Substitutions in a nanobody directed against a fungal profilin

The target is profilin, a small actin-binding protein, from a fungus of the class Eurotiomycetes.

Target sequence: MKVIVDSFKPTSRDDEVKEVQSSGFFVGGEKYVTLKSDDSRLYGKKGKEGIVIVKTKKALLIAHYPETVQPGAATNTVETLGDYLSGLGY

The site comprises a helical face running from A74 to L88, neighbouring strands that include L60 to Y65, and loop residues such as K58, P66, V69 and Y90. The binder is a nanobody, numbered sequentially rather than by an antibody convention.

Starting sequence: QVQLQESGGGLVQPGGSLRLSCAASGTISDLDVIGWYRQAPGKERELVASIVVPGFKAYAESVEGRFTISRDNVKNTLYLQMNSLKPEDTAMYYCRDFKKKSWGQGTQVTVSS

This is the structural model for those sequences.
């Protein structure tokens, strides 16, 4: 989890590459290649399956999506979930 | 308006399993986002698991790999299969759709030897 938590922190240098972007990350003992990350979301891939880790004010959420869900659709779904949780105060 | 009712809680030993049910009075597939929440004594309510769209499930990090959410559209029931239960999973569990502002009575899960 340290690599994942650190992915949501700003870098201290312009040329610093986060470990998650260079080495991927592990969830449940399974390694995922990083697709993209920002200050609240980390997208990864293991084979054809996708994962999104969503940082909220109160929690880290782990969302899995199958090969049949396109990355763009996954992004829209995560944004909908984020908006929904913000409405609940998360 | 769809009404939701929780059931299936109980007392179980650490390492045990329970399956919670959330029966809907209407068509459960009409709900946008539906999921399970829990509240332990003295703590805030937290999201445990959610179905956001078909094929897209989200879990709190603390239960990932141990809990499985599913929906049976024929029976109009949302399920939470809880495996490898731990004492920290002790809480009142609620099912809720995104648009509801109130909480039901919930179903108590107690994990203790």
């Amino acid at each position: 989890m340290k690599v994942i938590v650190d992915s949501f922190k700003p870098t201290s240098r312009d040329d610093e590459v986060k470990e998650v972007q260079s080495s991927g990350f592990f969830v449940g003992g399974e390694k995922y290649v990083t697709l993209k990350s920002d200050d609240s979301r980390l997208y990864g891939k293991k084979g054809k399956e996708g994962i999104v880790i969503v940082k909220t004010k109160k929690a880290l959420l782990i969302a899995h999506y199958p090969e049949t869900v396109q990355p763009g659709a996954a992004t829209n779904t995560v944004e909908t979930l984020g908006d929904y949780l913000s409405g609940l105060g998360y | 308006q769809v009404q939701l009712q929780e059931s299936g809680g109980g007392l179980v030993q650490p390492g045990g399993s329970l399956r919670l049910s959330c029966a809907a009075s209407g068509t459960i597939s009409d709900l946008d986002v539906i999921g399970w929440y829990r509240q332990a004594p003295g703590k805030e309510r937290e999201l445990v698991a959610s179905i956001v769209v078909p094929g897209f499930k989200a879990y709190a990090e603390s239960v990932e790999g141990r809990f499985t959410i599913s929906r049976d559209n024929v029976k109009n029931t949302l399920y939470l299969q809880m495996n490898s239960l731990k004492p920290e999973d002790t809480a009142m569990y609620y099912c809720r759709d995104f648009k509801k502002k109130s909480w039901g009575q919930g179903t108590q899960v107690t994990v203790s030897s």

All structures and binding effects described here are computational predictions, not laboratory observations. Each mutant is made from, and compared with, the best design so far, called the parent sequence. The first parent has no reliably modelled position on profilin.

1. F98Y, in CDR3, leaves predicted binding about the same. It adds a hydroxyl to the aromatic ring, but neither version docks reliably, so the comparison says little about this position. The parent sequence stays.

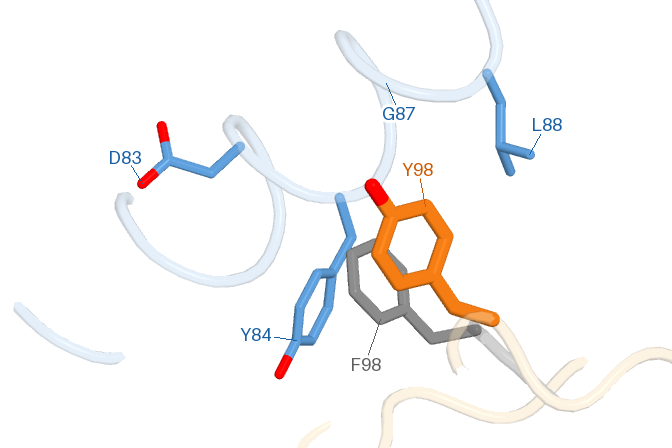
F98Y near target D83, Y84, G87 and L88, with the old side chain in gray, the new in orange and target residues in blue. In every panel, a dashed line is a polar contact in that particular model; some don't hold up in repeat predictions, and the text doesn't count them.

2. A58G+Y59T, in CDR2, is inferior by the score and is discarded. Both substitutions shrink side chains, removing a methyl group and an aromatic ring. With no dependable complex before or after, contacts cannot explain the decline.

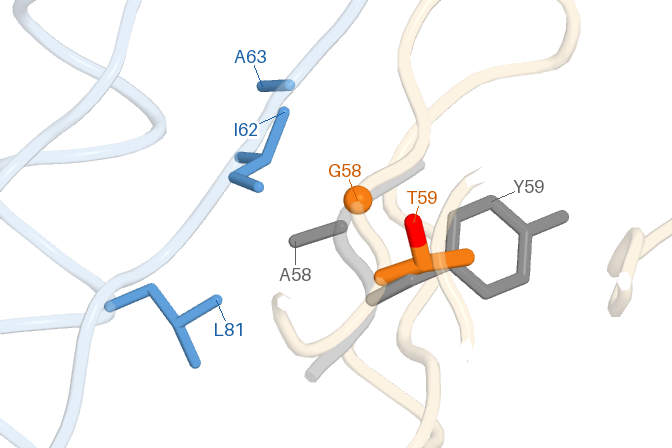
A58G+Y59T beside target I62, A63 and L81.

3. G55N+D97F is predicted to weaken binding and is also dropped. It replaces a flexible CDR2 glycine and exchanges a CDR3 charge for a hydrophobic ring. The placement remains uncertain, and the two effects cannot be separated.

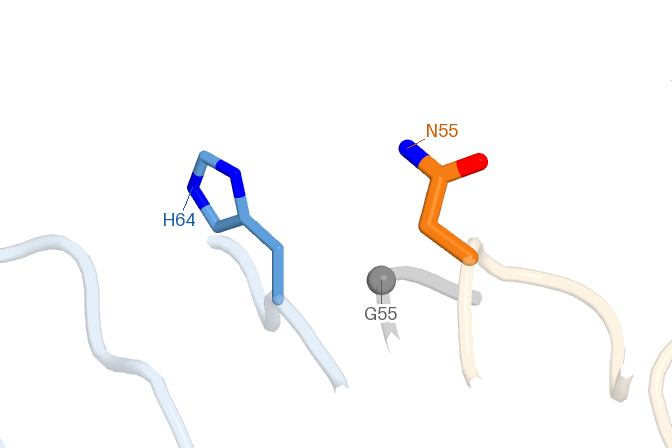
G55N near target H64, with the old binder laid onto the new pose.

4. P54N, in CDR2, is predicted to strengthen binding. A defined complex now appears, in which the new asparagine hydrogen-bonds to target T77. Proline has no polar side chain to offer the threonine, and its ring restricts the backbone, so both the bond and the freer loop may contribute. This mutant becomes the parent sequence.

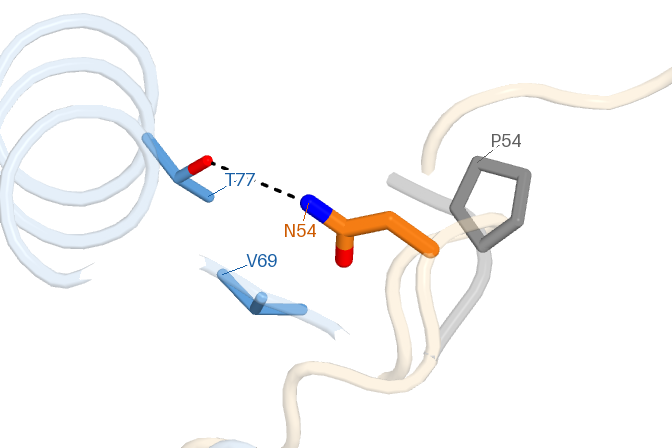
P54N with target V69 and T77.

5. By the score, G55A+Y59F is inferior. In the parent, G55 only grazes target H64 and P66, while Y59 rests against target H64 and forms a main-chain hydrogen bond with target I62. The mutant has no reliable placement and is not kept. Phenylalanine could still make that bond, which leaves the added methyl or the missing hydroxyl as possible causes.

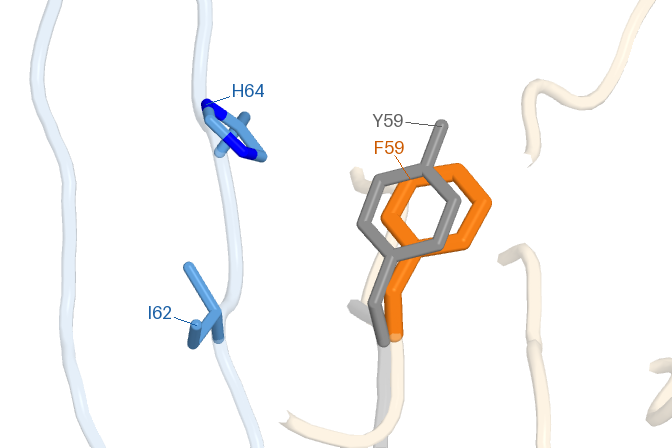
Y59F beside target I62 and H64.

6. D97N+K99Y is predicted to weaken binding greatly and is rejected. Both original CDR3 residues make only glancing contact with target Y84, yet the defined complex disappears. Such light contacts do not explain the loss, although removing two charges might alter the loop's shape.

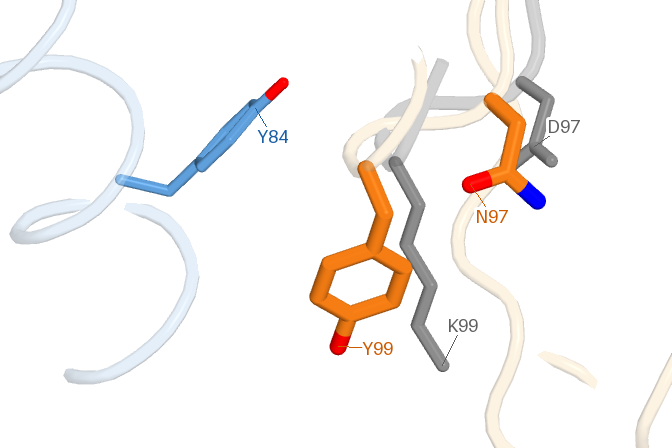
D97N+K99Y near target Y84.

7. G55R alone is inferior by the score, so the parent sequence stands. A long, charged side chain replaces the glycine that skirts target H64 and P66, and the model no longer places the nanobody with confidence. Crowding or backbone strain could be responsible.

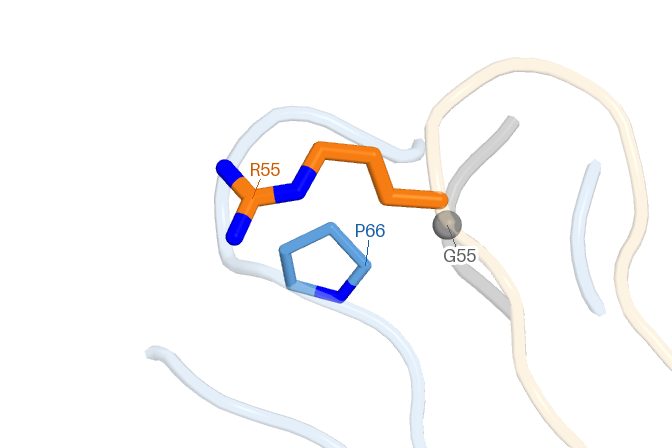
G55R near target P66.

8. A large loss of predicted binding follows G55M+Y59W, which is discarded. Both substitutions add bulk where the parent's G55 and Y59 meet the target strand around I62 and H64, and no dependable complex remains. The space may be too tight, but neither substitution can be singled out.

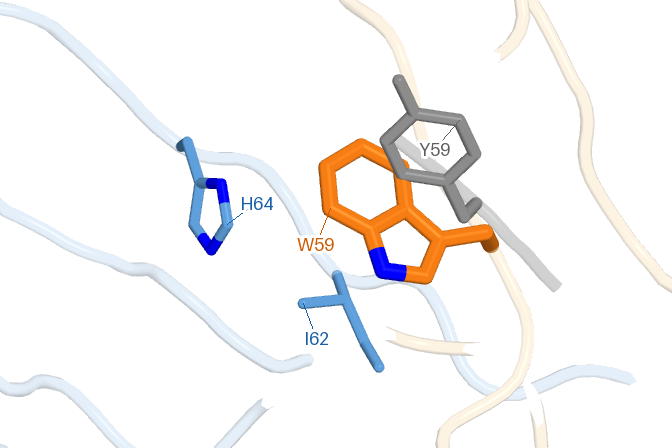
Y59W beside target I62 and H64.

9. F56P+F98V is far inferior by the score and is set aside. In the parent, F56 of CDR2 nestles between strand and helix, against target A63, Y65, A74, T77 and V78, while F98 covers target L81 and Y84. The mutant loses its defined placement, plausibly because two broad hydrophobic contacts are cut back at once. Proline may also distort CDR2.

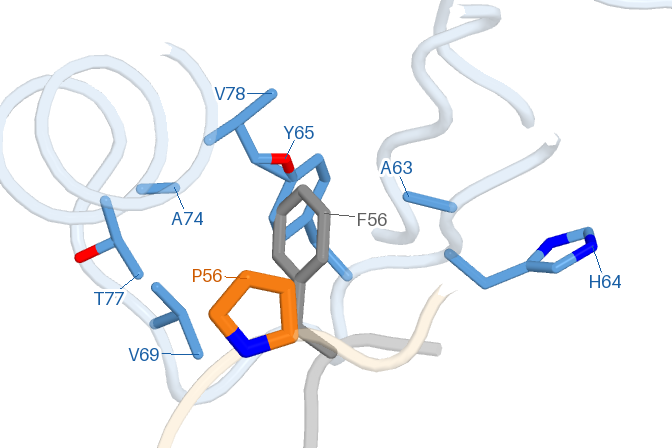
F56P among target A63, H64, Y65, V69, A74, T77 and V78.

10. G55S is predicted to weaken binding and is not retained. Even this small side chain, in place of the glycine beside target H64 and P66, leaves the docking uncertain. Since serine and arginine both fare worse, the position probably needs a backbone conformation, or a close approach, that only glycine readily allows.

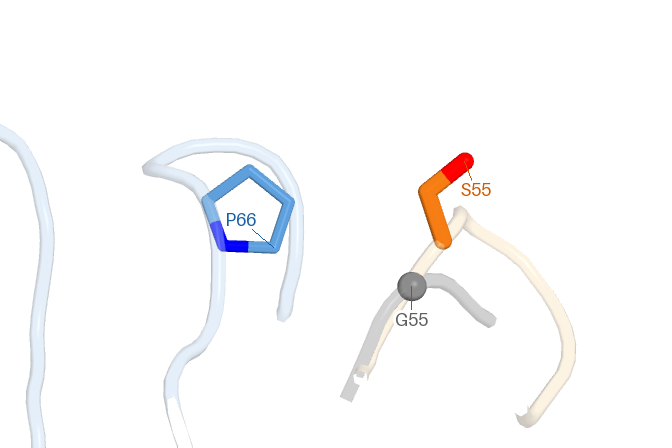
G55S near target P66.

11. With V52N+G55F, predicted binding weakens sharply, and the parent sequence is kept. A polar amide replaces the CDR2 valine lying against target T77, and a ring replaces the glycine near target P66. No reliable complex forms. The glycine substitution is already suspect, so the cost of V52N is unknown.

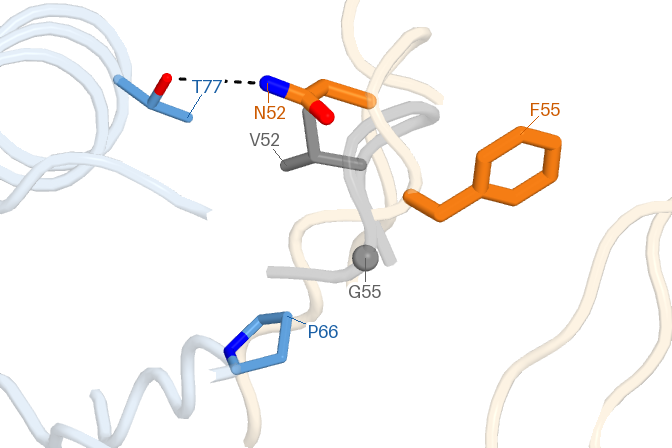
V52N+G55F with target P66 and T77.

12. N54S+F98Y proves far inferior by the score and is dropped. The parent's hydrogen bond from N54 to target T77 and its F98 contacts with target L81 and Y84 give way to an uncertain placement. Serine may be too short for the bond, or the tyrosine hydroxyl may fit poorly. F98Y made little difference in mutant 1, but there was then no defined interface to disturb.

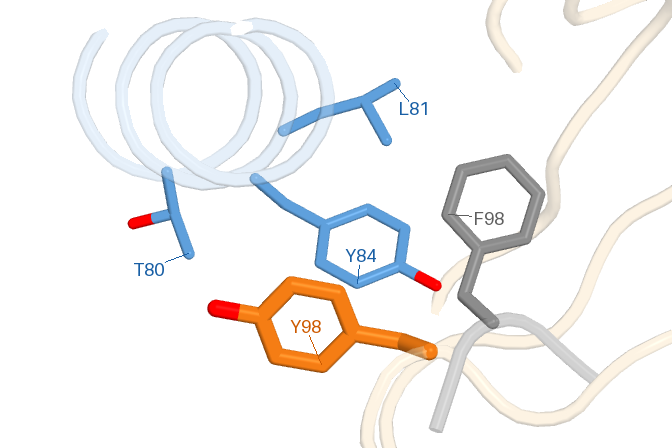
F98Y beside target T80, L81 and Y84.

13. F56L makes essentially no difference to the score. Leucine keeps the contacts with target A63, Y65 and T77 but gives up those with A74 and V78. A smaller hydrophobic side chain therefore seems sufficient, though it offers no advantage and the parent retains phenylalanine.

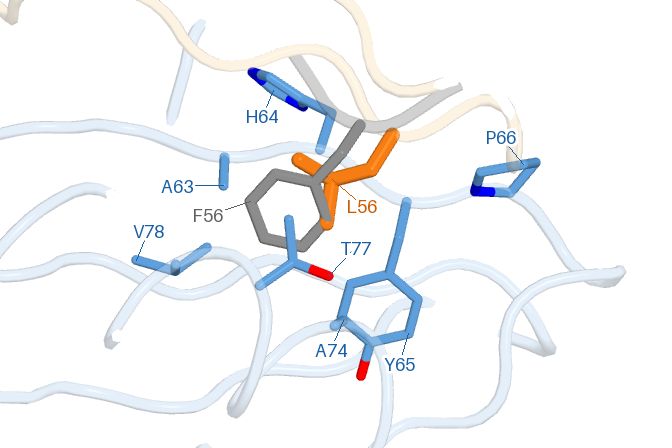
F56L among target A63, H64, Y65, P66, A74, T77 and V78.

14. A58V is predicted to strengthen binding. Alanine contacts only target A63, whereas valine also reaches target L61 and L81, and the binder's F56 gains a contact with target V69. The branched side chain probably fills hydrophobic space between the target's strand and helix, and valine is well suited to an extended backbone. This mutant is the new parent sequence.

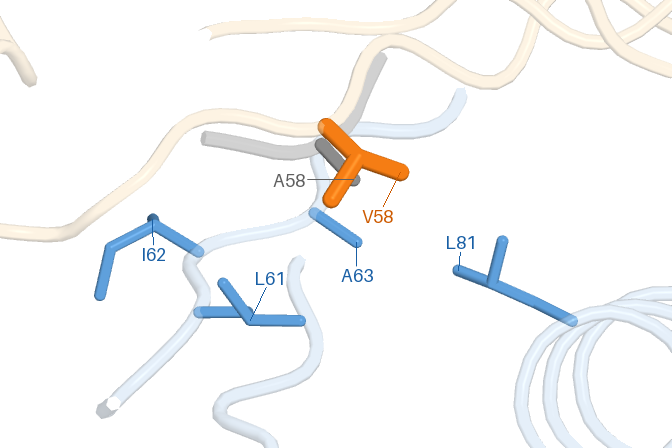
A58V with target L61, I62, A63 and L81.

15. For V58P+F98L, the score is far inferior, and neither substitution is carried forward. V58 had contacted target L61, A63 and L81, and F98 target L81 and Y84, but the mutant cannot be placed reliably. Proline may disrupt the stretch of CDR2 that pairs with the target strand, and leucine lacks the flat ring, so either could contribute.

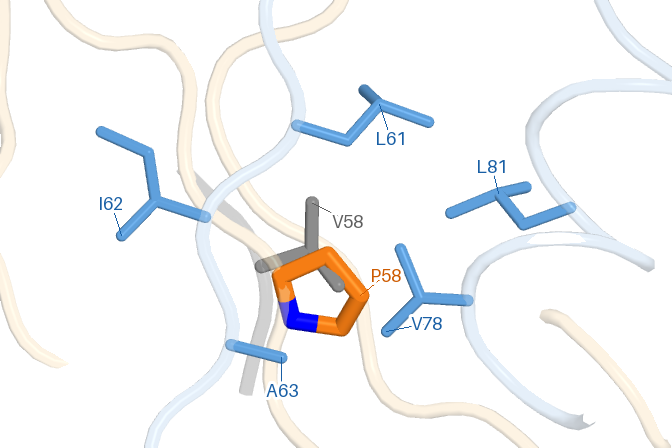
V58P with target L61, I62, A63, V78 and L81.

16. F56M leaves predicted binding roughly unchanged. Methionine preserves the contacts with target Y65, V69, A74 and T77 and loses that with A63. Elsewhere, the binder's N54 gains contact with target V69, while its K99 loses contact with target Y84. As with leucine, the pocket appears to accept a non-aromatic hydrophobic group. The parent sequence stays.

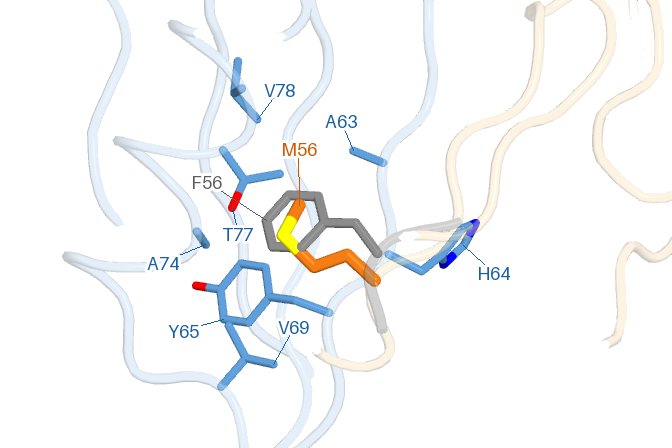
F56M among target A63, H64, Y65, V69, A74, T77 and V78.

17. V52F+K100T is superior by the score and is adopted. Valine at position 52 meets only target T77, while phenylalanine extends along the helix to L81 as well. Neither lysine nor threonine at position 100, in CDR3, makes a persistent contact with profilin. The wider hydrophobic coverage is the likelier explanation, although the substitutions are not tested separately.

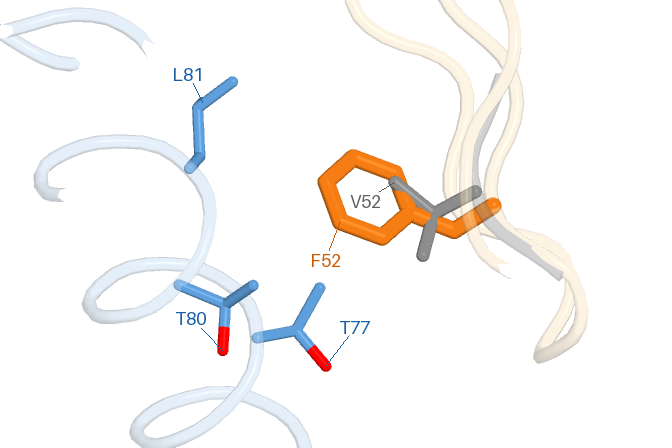
V52F beside target T77, T80 and L81.

The best design overall carries V52F+P54N+A58V+K100T. It is far superior to the starting sequence by the score, and its interface is modelled with moderate confidence.

Final sequence: QVQLQESGGGLVQPGGSLRLSCAASGTISDLDVIGWYRQAPGKERELVASIFVNGFKVYAESVEGRFTISRDNVKNTLYLQMNSLKPEDTAMYYCRDFKTKSWGQGTQVTVSS

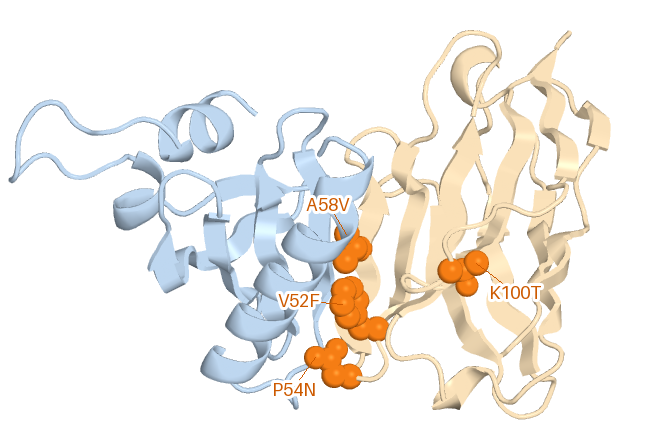
The whole final complex, with profilin in pale blue, the nanobody in pale orange and side chains that differ from the start as orange spheres.

The predictions favor a binder that pairs with profilin's strand while covering the adjacent helix. Binder K57, Y59 and E61 form main-chain hydrogen bonds with target H64, I62 and L60, respectively. On the helix, binder F98 covers target L81 and Y84, V33 meets target Y84, and Y37 meets target L88. The framework also supplies L47, against target L61 and L85, a salt bridge from E44 to target K58, and a hydrogen bond from E64 to target H64. Several of these positions are never varied, so their importance is inferred from the model alone.

Among the tested positions, the predictions favor asparagine at 54 to hydrogen-bond with target T77, valine at 58 to fill the space by target A63 and L81, and probably phenylalanine at 52 to span target T77 and L81. Position 56 suits a sizeable hydrophobic side chain, with phenylalanine, leucine and methionine about equal. Glycine is best kept at 55, since every mutant that replaces it is inferior. Proline at 56 or 58, replacement of Y59 or F98, and loss of the D97 and K99 charges are also disfavored, though that evidence comes only from paired substitutions.